# A nanobody against a Eubacteriaceae cAMP-binding protein

The binder covers a surface of the cAMP-binding protein made mostly of loops: the amino terminus, a stretch mixing acidic and aromatic side chains, and neighboring strands bearing leucine and tryptophan. All structures and binding effects here are computed estimates that experiments would have to confirm.

Target sequence: MVIREKHNACEECGFCTSSIPLLDGIPQEERREMLKSSPHLDMSEGDFLFYEGENVNTIWIIRKGTVKLTRSDIDGREQIVGIFSDSEAIWEGIFLKESVYPYSAVCMTDVSVCAVSMENFSRVLSDPRTARSIITLLSQKLHDANTRNILLATKSPAAKIAGLLVYHKERSRETHIALKLQDIAASLNLRPETVSRKLREFEKSGLITRAGKGKIDILDFEGLHGVYEAGRNEPSVGGEQNPKD

Starting nanobody: QVQLQESGGGLVQAGGSLRLSCAASGRLFSNAIFGWFRQAPGKEREFVAAIDGVTDNKKYVDSVKGRFTISRDNSKNTVYLEMNSLKPEDTAVYYCGASTRRGRNIESVEYYDYWGQGTQVTVSS

The two are predicted to dock like this:
């Protein structure tokens, strides 16, 4: 994969006119100029947008593909703290002075991304309407983070897995949930063997089907949601352990 | 299609300073990762510093932190390595590398697709 320097990629692909939630409150002309002056990059699965410990000075807007935010725990196990896809932006900590990334950003697929500097973005923030739009988006992000925290506090592995699949289905218009077994396990702090077993149980029960490697279709959304809701109140009797004992 | 040329090497006394330059041809490098490596006689080429052409973020090997500074000048398509408080163990041929990929292995020689010819730095005691 190569980092592509583009003459006017936004004008050729139309990305600058598409819906990008972070930028929707910005007038079209300013949005176009900001994106036009920003580097565009094409990256391969496994490449890093940034590493844990690097200075935060860039807003990463995903044009196409999927990126995960990860770090290793003390035992070297991967923990996924967020997943981002088309038209979403990684703007972790840009409003915090002198911050560093607490996670690395790794491409889960081939990714096209626009790298907007904080300097370029700051010029549009002087408009109160743009600032208000950003505050609204931050409130939505906080709500999503709280929803994810409730999911991760669930003790039942079956409920965790069901909840994660429901969470992703609700945020996607696609027919398939494109999550690999290892990424599901890393998102939920579960062993891959536990995830694999529960997915097989869900498949035998008619709740899901697997559509090739890393793709999951929900066949019975209400049933799967019911597994999540029932497990939220379930005590940890005979349940599987966290991978670390 | 892409050439890198190092310059600025030479002989200097311990405690002295040098500024290495790496001139890059082609504007395709504005988004590249640039790395400085060095190779002492009988040793393998080792990582010194890197700069991210997109974010301007920098990485250094521990032994040069606080003494060396990597930077770039986009108007001249040039990457610099300012070397201060030089020590005899800094003596090596210094190489500039460039990669259009982004990845975790920026400290590895294999990460870089383009290389300069190298410039000799000799630090006498």
């Amino acid at each position: 994969m190569v980092i592509r320097e583009k003459h006017n990629a936004c004008e050729e692909c139309g990305f600058c006119t598409s819906s990008i939630p972070l930028l929707d409150g910005i007038p079209q002309e300013e949005r176009r100029e900001m994106l036009k002056s920003s580097p565009h990059l094409d990256m391969s699965e496994g490449d890093f947008l940034f590493y844990e410990g690097e200075n935060v000075n860039t807003i990463w807007i995903i044009r196409k593909g999927t990126v995960k935010l990860t770090r290793s725990d003390i035992d070297g196990r991967e923990q996924i703290v967020g997943i981002f896809s088309d038209s979403e932006a990684i703007w972790e900590g840009i409003f915090l002075k002198e911050s560093v990334y607490p996670y690395s950003a790794v491409c889960m697929t081939d990714v096209s991304v626009c790298a907007v500097s904080m300097e370029n973005f700051s010029r549009v923030l002087s408009d109160p309407r743009t600032a208000r739009s950003i505050i609204t988006l931050l409130s939505q992000k906080l709500h999503d983070a709280n929803t994810r925290n409730i999911l991760l506090a669930t003790k039942s592995p079956a409920a965790k897995i069901a909840g994660l699949l429901v969470y992703h289905k609700e945020r996607s218009r696609e027919t398939h949930i494109a999550l690999k077994l290892q990424d599901i396990a890393a998102s939920l702090n579960l062993r891959p063997e536990t995830v694999s077993r529960k997915l097989r149980e869900f498949e035998k029960s008619g709740l899901i089907t697997r559509a090739g490697k890393g793709k999951i279709d929900i066949l019975d959304f209400e049933g799967l949601h019911g597994v999540y809701e029932a497990g939220r109140n379930e005590p940890s009797v005979g349940g599987e352990q966290n991978p670390k004992d | 299609q892409v050439q890198l040329q190092e310059s600025g090497g030479g002989l200097v006394q311990a405690g002295g300073s040098l500024r290495l330059s790496c001139a890059a041809s082609g504007r395709l490098f504005s988004n590249a990762i640039f790395g400085w490596f060095r190779q002492a006689p009988g040793k393998e080429r080792e990582f010194v510093a890197a700069i991210d052409g997109v974010t301007d973020n920098k990485k250094y090997v521990d032994s040069v932190k606080g003494r060396f500074t990597i930077s770039r000048d986009n108007s001249k398509n040039t990457v610099y390595l300012e070397m201060n408080s030089l020590k005899p163990e800094d003596t090596a041929v210094y190489y500039c590398g460039a990669s259009t990929r982004r990845g975790r292995n920026i400290e590895s020689v294999e990460y870089y697709d383009y290389w300069g010819q190298g410039t000799q730095v000799t630090v006498s005691s």

Numbering is sequential along each chain, not by an antibody scheme. Residues belong to the binder unless marked as the target's. Each design modifies, and is compared with, the incumbent, the best design so far.

## CDR2 and the target's Asn57 and Trp60

The first design has phenylalanine in place of Leu28, which grazes target Glu5, and aspartate in place of Thr55, which makes a backbone hydrogen bond to target Asn57 and rests against target Trp60. It ranks far lower. The model cannot place it reliably; a charge beside the tryptophan ring may be unwelcome, though either swap could be responsible.

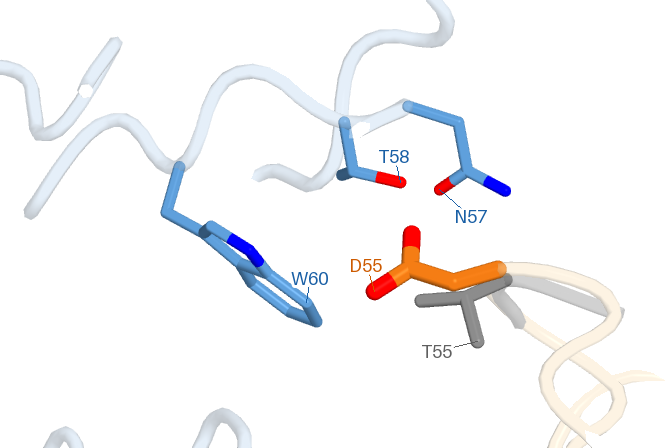
Aspartate in place of Thr55, overlaid near target Asn57 and Trp60, with the old side chain gray, the new orange and the target blue. Only one of the repeated predictions is pictured each time, with dashes for its possible hydrogen bonds; the text goes by what most predictions agree on, which may be fewer bonds.

Next come tryptophan in place of Phe29, tyrosine in place of Ala32, serine in place of Asn57 and glycine in place of Arg102. Phe29 has no lasting contact, Ala32 brushes target Ile3, Asn57 hydrogen-bonds to target Asn55 and Asn57, and Arg102 bonds to the backbone of target Leu49. Predicted binding is far weaker. No dependable pose emerges, perhaps because two polar anchors go at once.

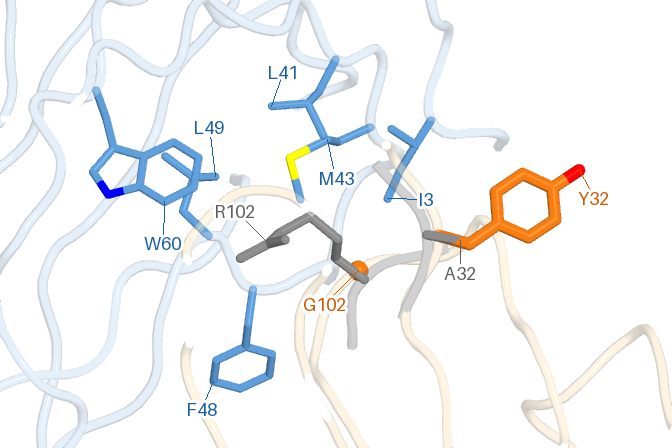
Glycine in place of Arg102 and tyrosine in place of Ala32, overlaid near target Ile3 and Leu49.

## The target's amino terminus

Asparagine in place of Arg27 and isoleucine in place of Arg101 remove glancing contacts with target Glu5 and Met1, respectively. The design ranks about level, and the incumbent stays. Neither new residue holds a contact, suggesting that these arginines contribute little at this stage.

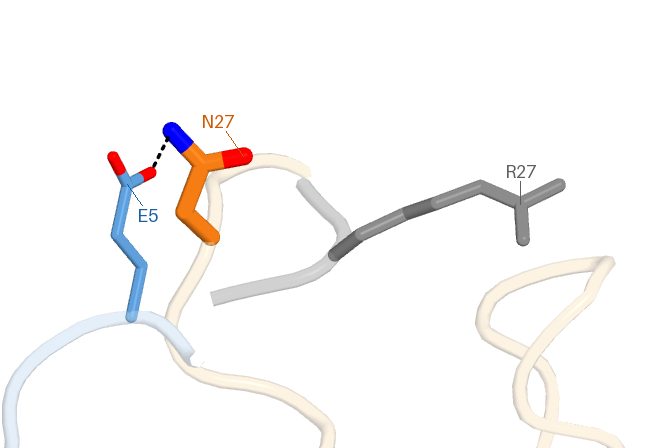
Asparagine in place of Arg27, with target Glu5.

Asparagine in place of Phe29 and alanine in place of Asp113 change residues with no persistent target contact. Predicted affinity is higher, and this becomes the incumbent. Asn29 hydrogen-bonds to the backbone of target Arg4, Ala113 makes no steady contact, and Arg101 gains a salt bridge with target Asp47. A small amide plausibly suits exposed backbone, although the swaps are not tested separately.

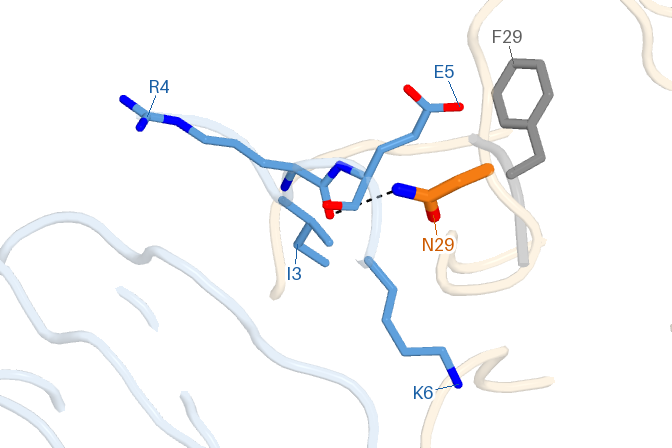
Asparagine in place of Phe29, beside target Ile3 through Lys6.

## CDR3 and the target's Asp47 to Glu54 loop

Arg102 now lies against target Met43 and bonds to the backbones of target Phe48 and Leu49, while Gly103 skims target Phe48 and Tyr51. With glycine in place of Arg102 and lysine in place of Gly103, the design is far inferior by the score. Its pose is uncertain; a positive charge moved one position along apparently cannot substitute for the arginine.

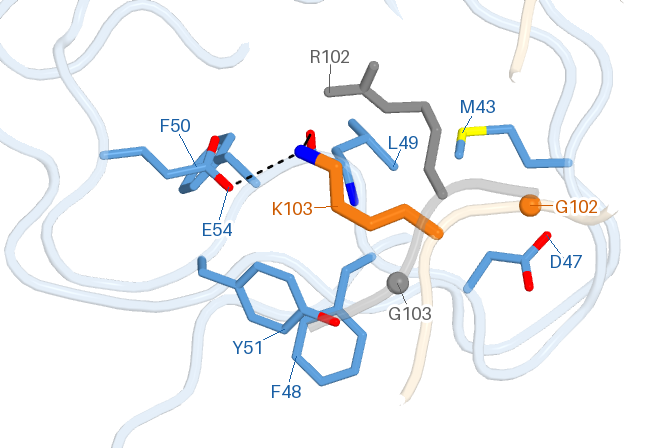
Glycine in place of Arg102 and lysine in place of Gly103, with target Phe48, Leu49 and Tyr51.

Another design carries threonine in place of Asn31, which lightly touches target Ile3 and Pro39, and tyrosine in place of Arg104, which leans on target Phe48. It is less likely to bind, by the model. Thr31 only grazes target Pro39, and Tyr104 only grazes target Phe48 and Tyr51, so looser packing may be the cost.

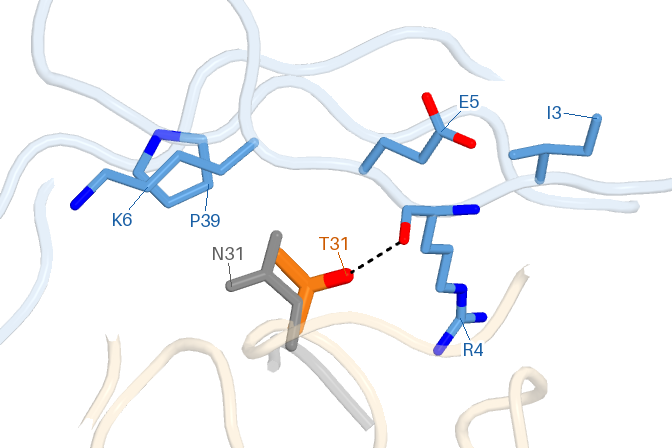
Threonine in place of Asn31, near target Ile3 and Pro39.

Leucine in place of Thr100 and of Ile106 comes with tyrosine in place of Arg102 and of Arg104. Thr100 pairs backbones with target Ile3, Ile106 brushes target Tyr51, and the arginines hold the target's Phe48 region. The design ranks far lower. It has no trustworthy pose, suggesting that nearby target aromatics do not guarantee room for more rings.

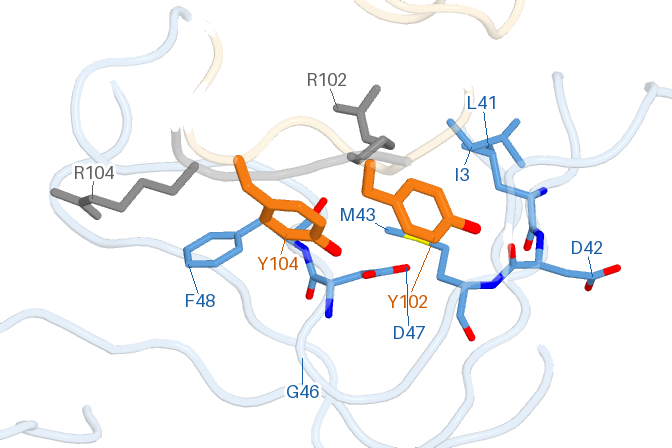
Tyrosines in place of Arg102 and Arg104, overlaid near target Met43 and Phe48.

Methionine in place of Arg101 and phenylalanine in place of Arg102 alter the residues that bridge to target Asp47 and bond to the adjoining backbone. Predicted affinity is much lower. The model finds no settled placement, possibly because neutral side chains poorly complement this acidic loop.

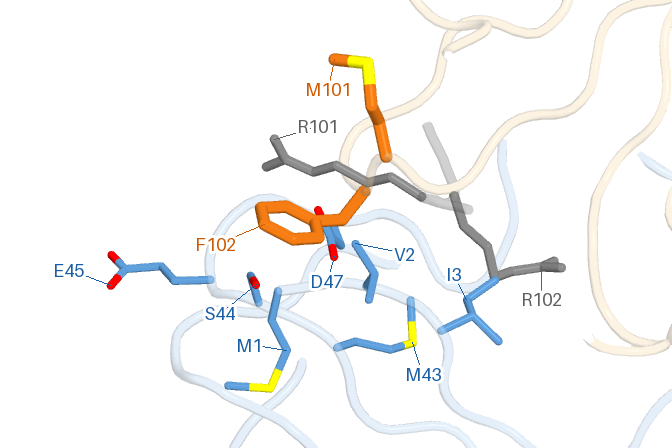
Methionine in place of Arg101 and phenylalanine in place of Arg102, overlaid near target Met43 and Asp47.

## The CDRs across the site

One design combines tryptophan in place of Asn31, leucine in place of Asn57, methionine in place of Thr100 and tyrosine in place of Arg102. Asn31 sits lightly by target Ile3 and Pro39, Asn57 hydrogen-bonds to target Glu54, Asn55 and Asn57, and Thr100 and Arg102 bond to target backbone. By the score it is far inferior. Docking is unreliable, and leucine's inability to form side-chain hydrogen bonds is one possible cause.

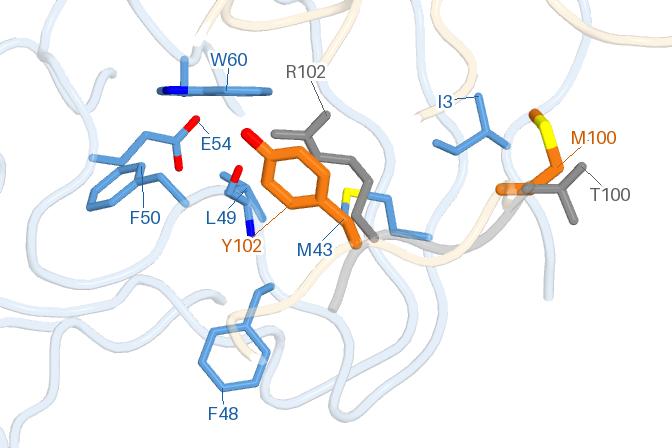
Methionine in place of Thr100 and tyrosine in place of Arg102, overlaid near target Ile3 and Phe48.

Alanine in place of Ser99, which has no steady contact, accompanies proline in place of Arg104, which rests on target Phe48. Predicted binding is stronger, and the incumbent takes both swaps. Ala99 brushes target Ile3, while Pro104 nestles against target Phe48 and Tyr51. Its compact ring may suit these aromatics and stiffen CDR3.

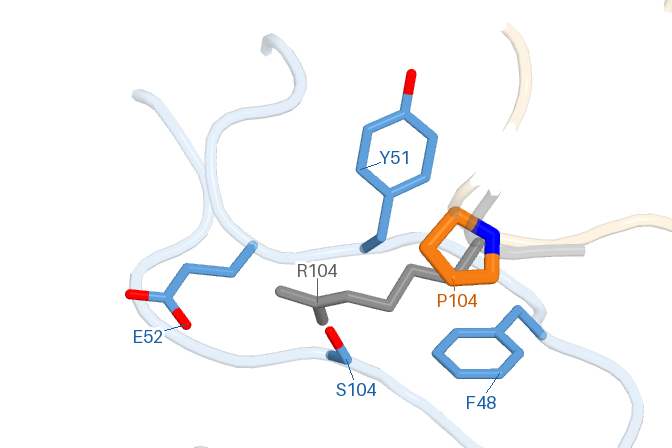
Proline in place of Arg104, with target Phe48 and Tyr51.

The next swaps are histidine in place of Asn29, tyrosine in place of Thr55 and of Arg102, and methionine in place of Thr100. Asn29 engages target Arg4 and Glu5, Thr55 meets target Asn57 and Trp60, Thr100 now skims target Met1 and Ile3, and Arg102 retains its backbone bonds. This design ranks far lower. Its placement is unresolved, perhaps because rings disturb several hydrogen-bonding positions together.

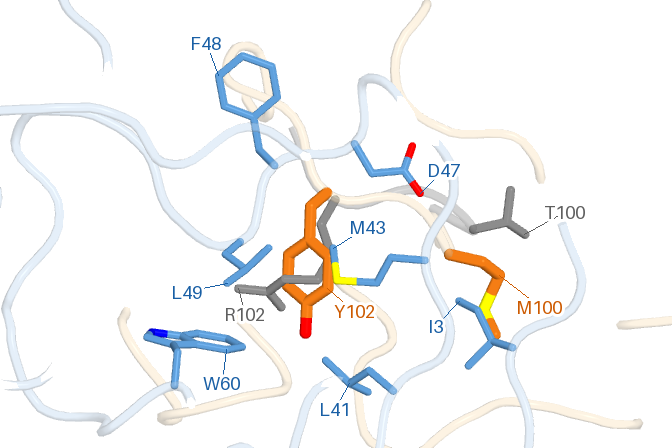
Tyrosine in place of Arg102 and methionine in place of Thr100, overlaid near target Ile3, Met43 and Leu49.

## CDR3 around the target's Tyr51

Lysine in place of Arg102, the partner of target Met43, Phe48 and Leu49, is paired with valine in place of Ile106, which grazes target Tyr51. Predicted affinity is lower. In a shifted pose, Lys102 lies along target Leu49 to Tyr51 and forms a salt bridge with target Glu54. However, the backbone bonds at 102 disappear, Val106 loses touch and Pro104 leaves target Phe48, losses that may outweigh the bridge.

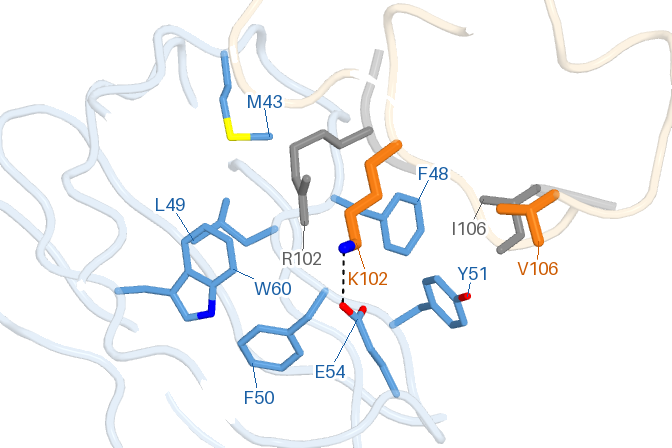
Lysine in place of Arg102 and valine in place of Ile106, with target Tyr51 and Glu54.

Lysine in place of Arg102 returns, with isoleucine in place of Asn31, threonine in place of Lys58 and arginine in place of Thr100. Arg102 holds the target's loop, Asn31 and Thr100 lightly touch its amino-terminal region, and Lys58 has no lasting contact. The design is superior by the score and becomes the incumbent.

The pose shifts, and Lys102 bridges to target Glu54 while keeping the backbone bonds to target Phe48 and Leu49. Arg100 pairs backbones with target Met1, Arg101 bonds to target Gly46's backbone, and Gly103 and Ile106 engage target Tyr51. Ile31 makes only slight contact and Thr58 none that persists; Val54 leaves target Trp60, and Pro104 leaves target Tyr51. The richer bonding probably explains the gain, but no single swap can be credited.

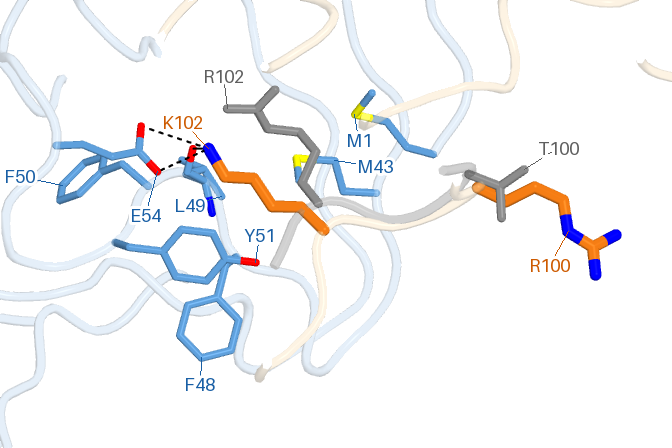
Lysine in place of Arg102 and arginine in place of Thr100, with target Met1, Phe48 and Glu54.

## Contacts on either side of position 102

Histidine in place of Asn57 and tyrosine in place of Gly103 alter the hydrogen-bond partners of target Glu54, Asn55 and Asn57, and of target Tyr51, respectively. The design is far less likely to bind, by the model. No clear pose results; either ring could crowd a close polar contact.

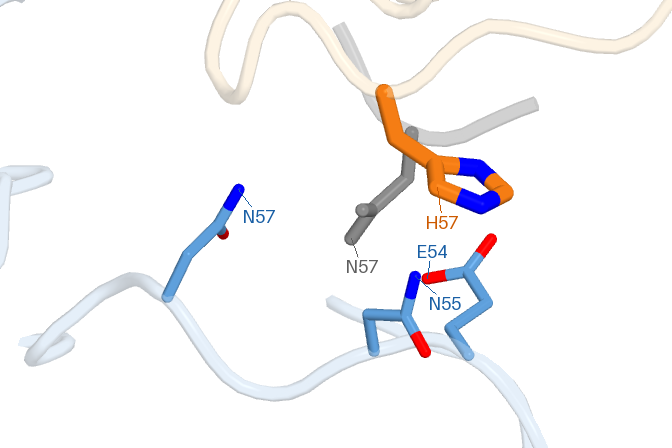
Histidine in place of Asn57, with target Glu54, Asn55 and Asn57.

Proline in place of Arg27, tyrosine in place of Asn29, aspartate in place of Ser30 and threonine in place of Pro104 come together. Arg27 has no steady contact, Asn29 now bonds to target Ile3's backbone, Ser30 skims target Met1, and Pro104 rests on target Phe48. Predicted binding is far weaker.

The binder shifts, bringing Arg72 and Asn74 onto target Met1. Thr104 packs against target Phe48 and Tyr51, but Pro27 remains unengaged, Tyr29 only grazes the amino terminus and Asp30 brushes target Asp42. Arg101 loses target Gly46 and Asp47, and Lys102 loses its backbone pairing with target Phe48. These losses, with Asn29's bonds, probably account for the drop.

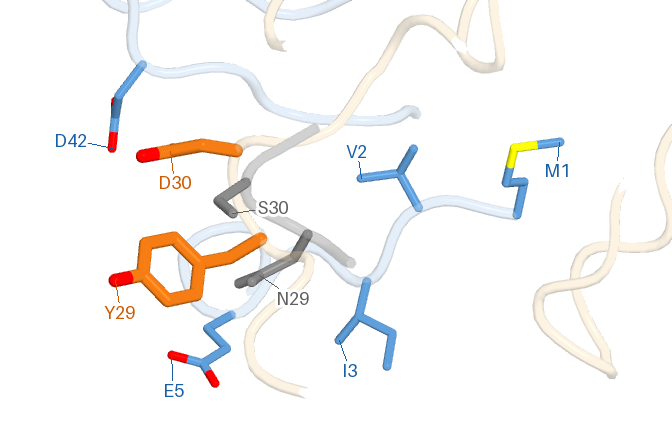
Tyrosine in place of Asn29 and aspartate in place of Ser30, with target Ile3 and Asp42.

## What this target wants

The best design carries Asn29, Ile31, Thr58, Ala99, Arg100, Lys102, Pro104 and Ala113. It ranks far higher than the start, with a confidently modelled interface.

Final nanobody: QVQLQESGGGLVQAGGSLRLSCAASGRLNSIAIFGWFRQAPGKEREFVAAIDGVTDNTKYVDSVKGRFTISRDNSKNTVYLEMNSLKPEDTAVYYCGAARRKGPNIESVEYYAYWGQGTQVTVSS

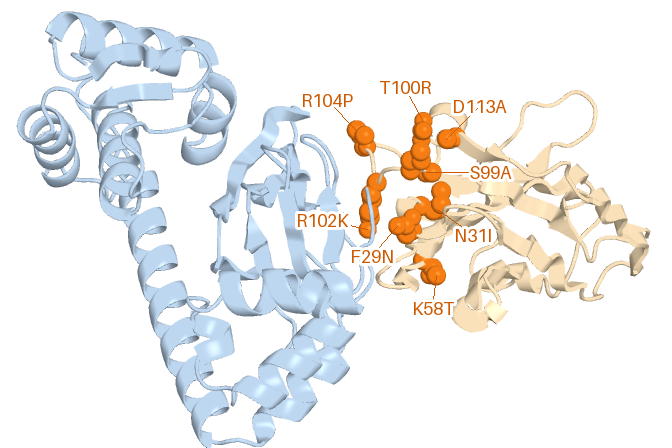
The final complex, with the target pale blue, the binder pale orange and side chains that differ from the start as orange spheres.

The predictions favor a basic CDR3 that follows the target's exposed backbone: Arg100 at target Met1, Arg101 at target Asp47, and a long positive side chain at 102. Lysine there reaches target Glu54 but comes out ahead only in the design that preserves its backbone bonds. Gly103, compact Pro104 and nonpolar Ile106 fit against target Phe48 and Tyr51.

Elsewhere, they favor asparagines at 29 and 57 for hydrogen bonding, Val54 against target Ile3, Pro39 and Leu41, and Thr55 against target Trp60. Asp52 lies near the like-charged target Glu54 and remains untested.

The model disfavors glycine or aromatics at 102, bulky residues at 103 and replacements for Thr55 or Asn57, although each appears only alongside other swaps.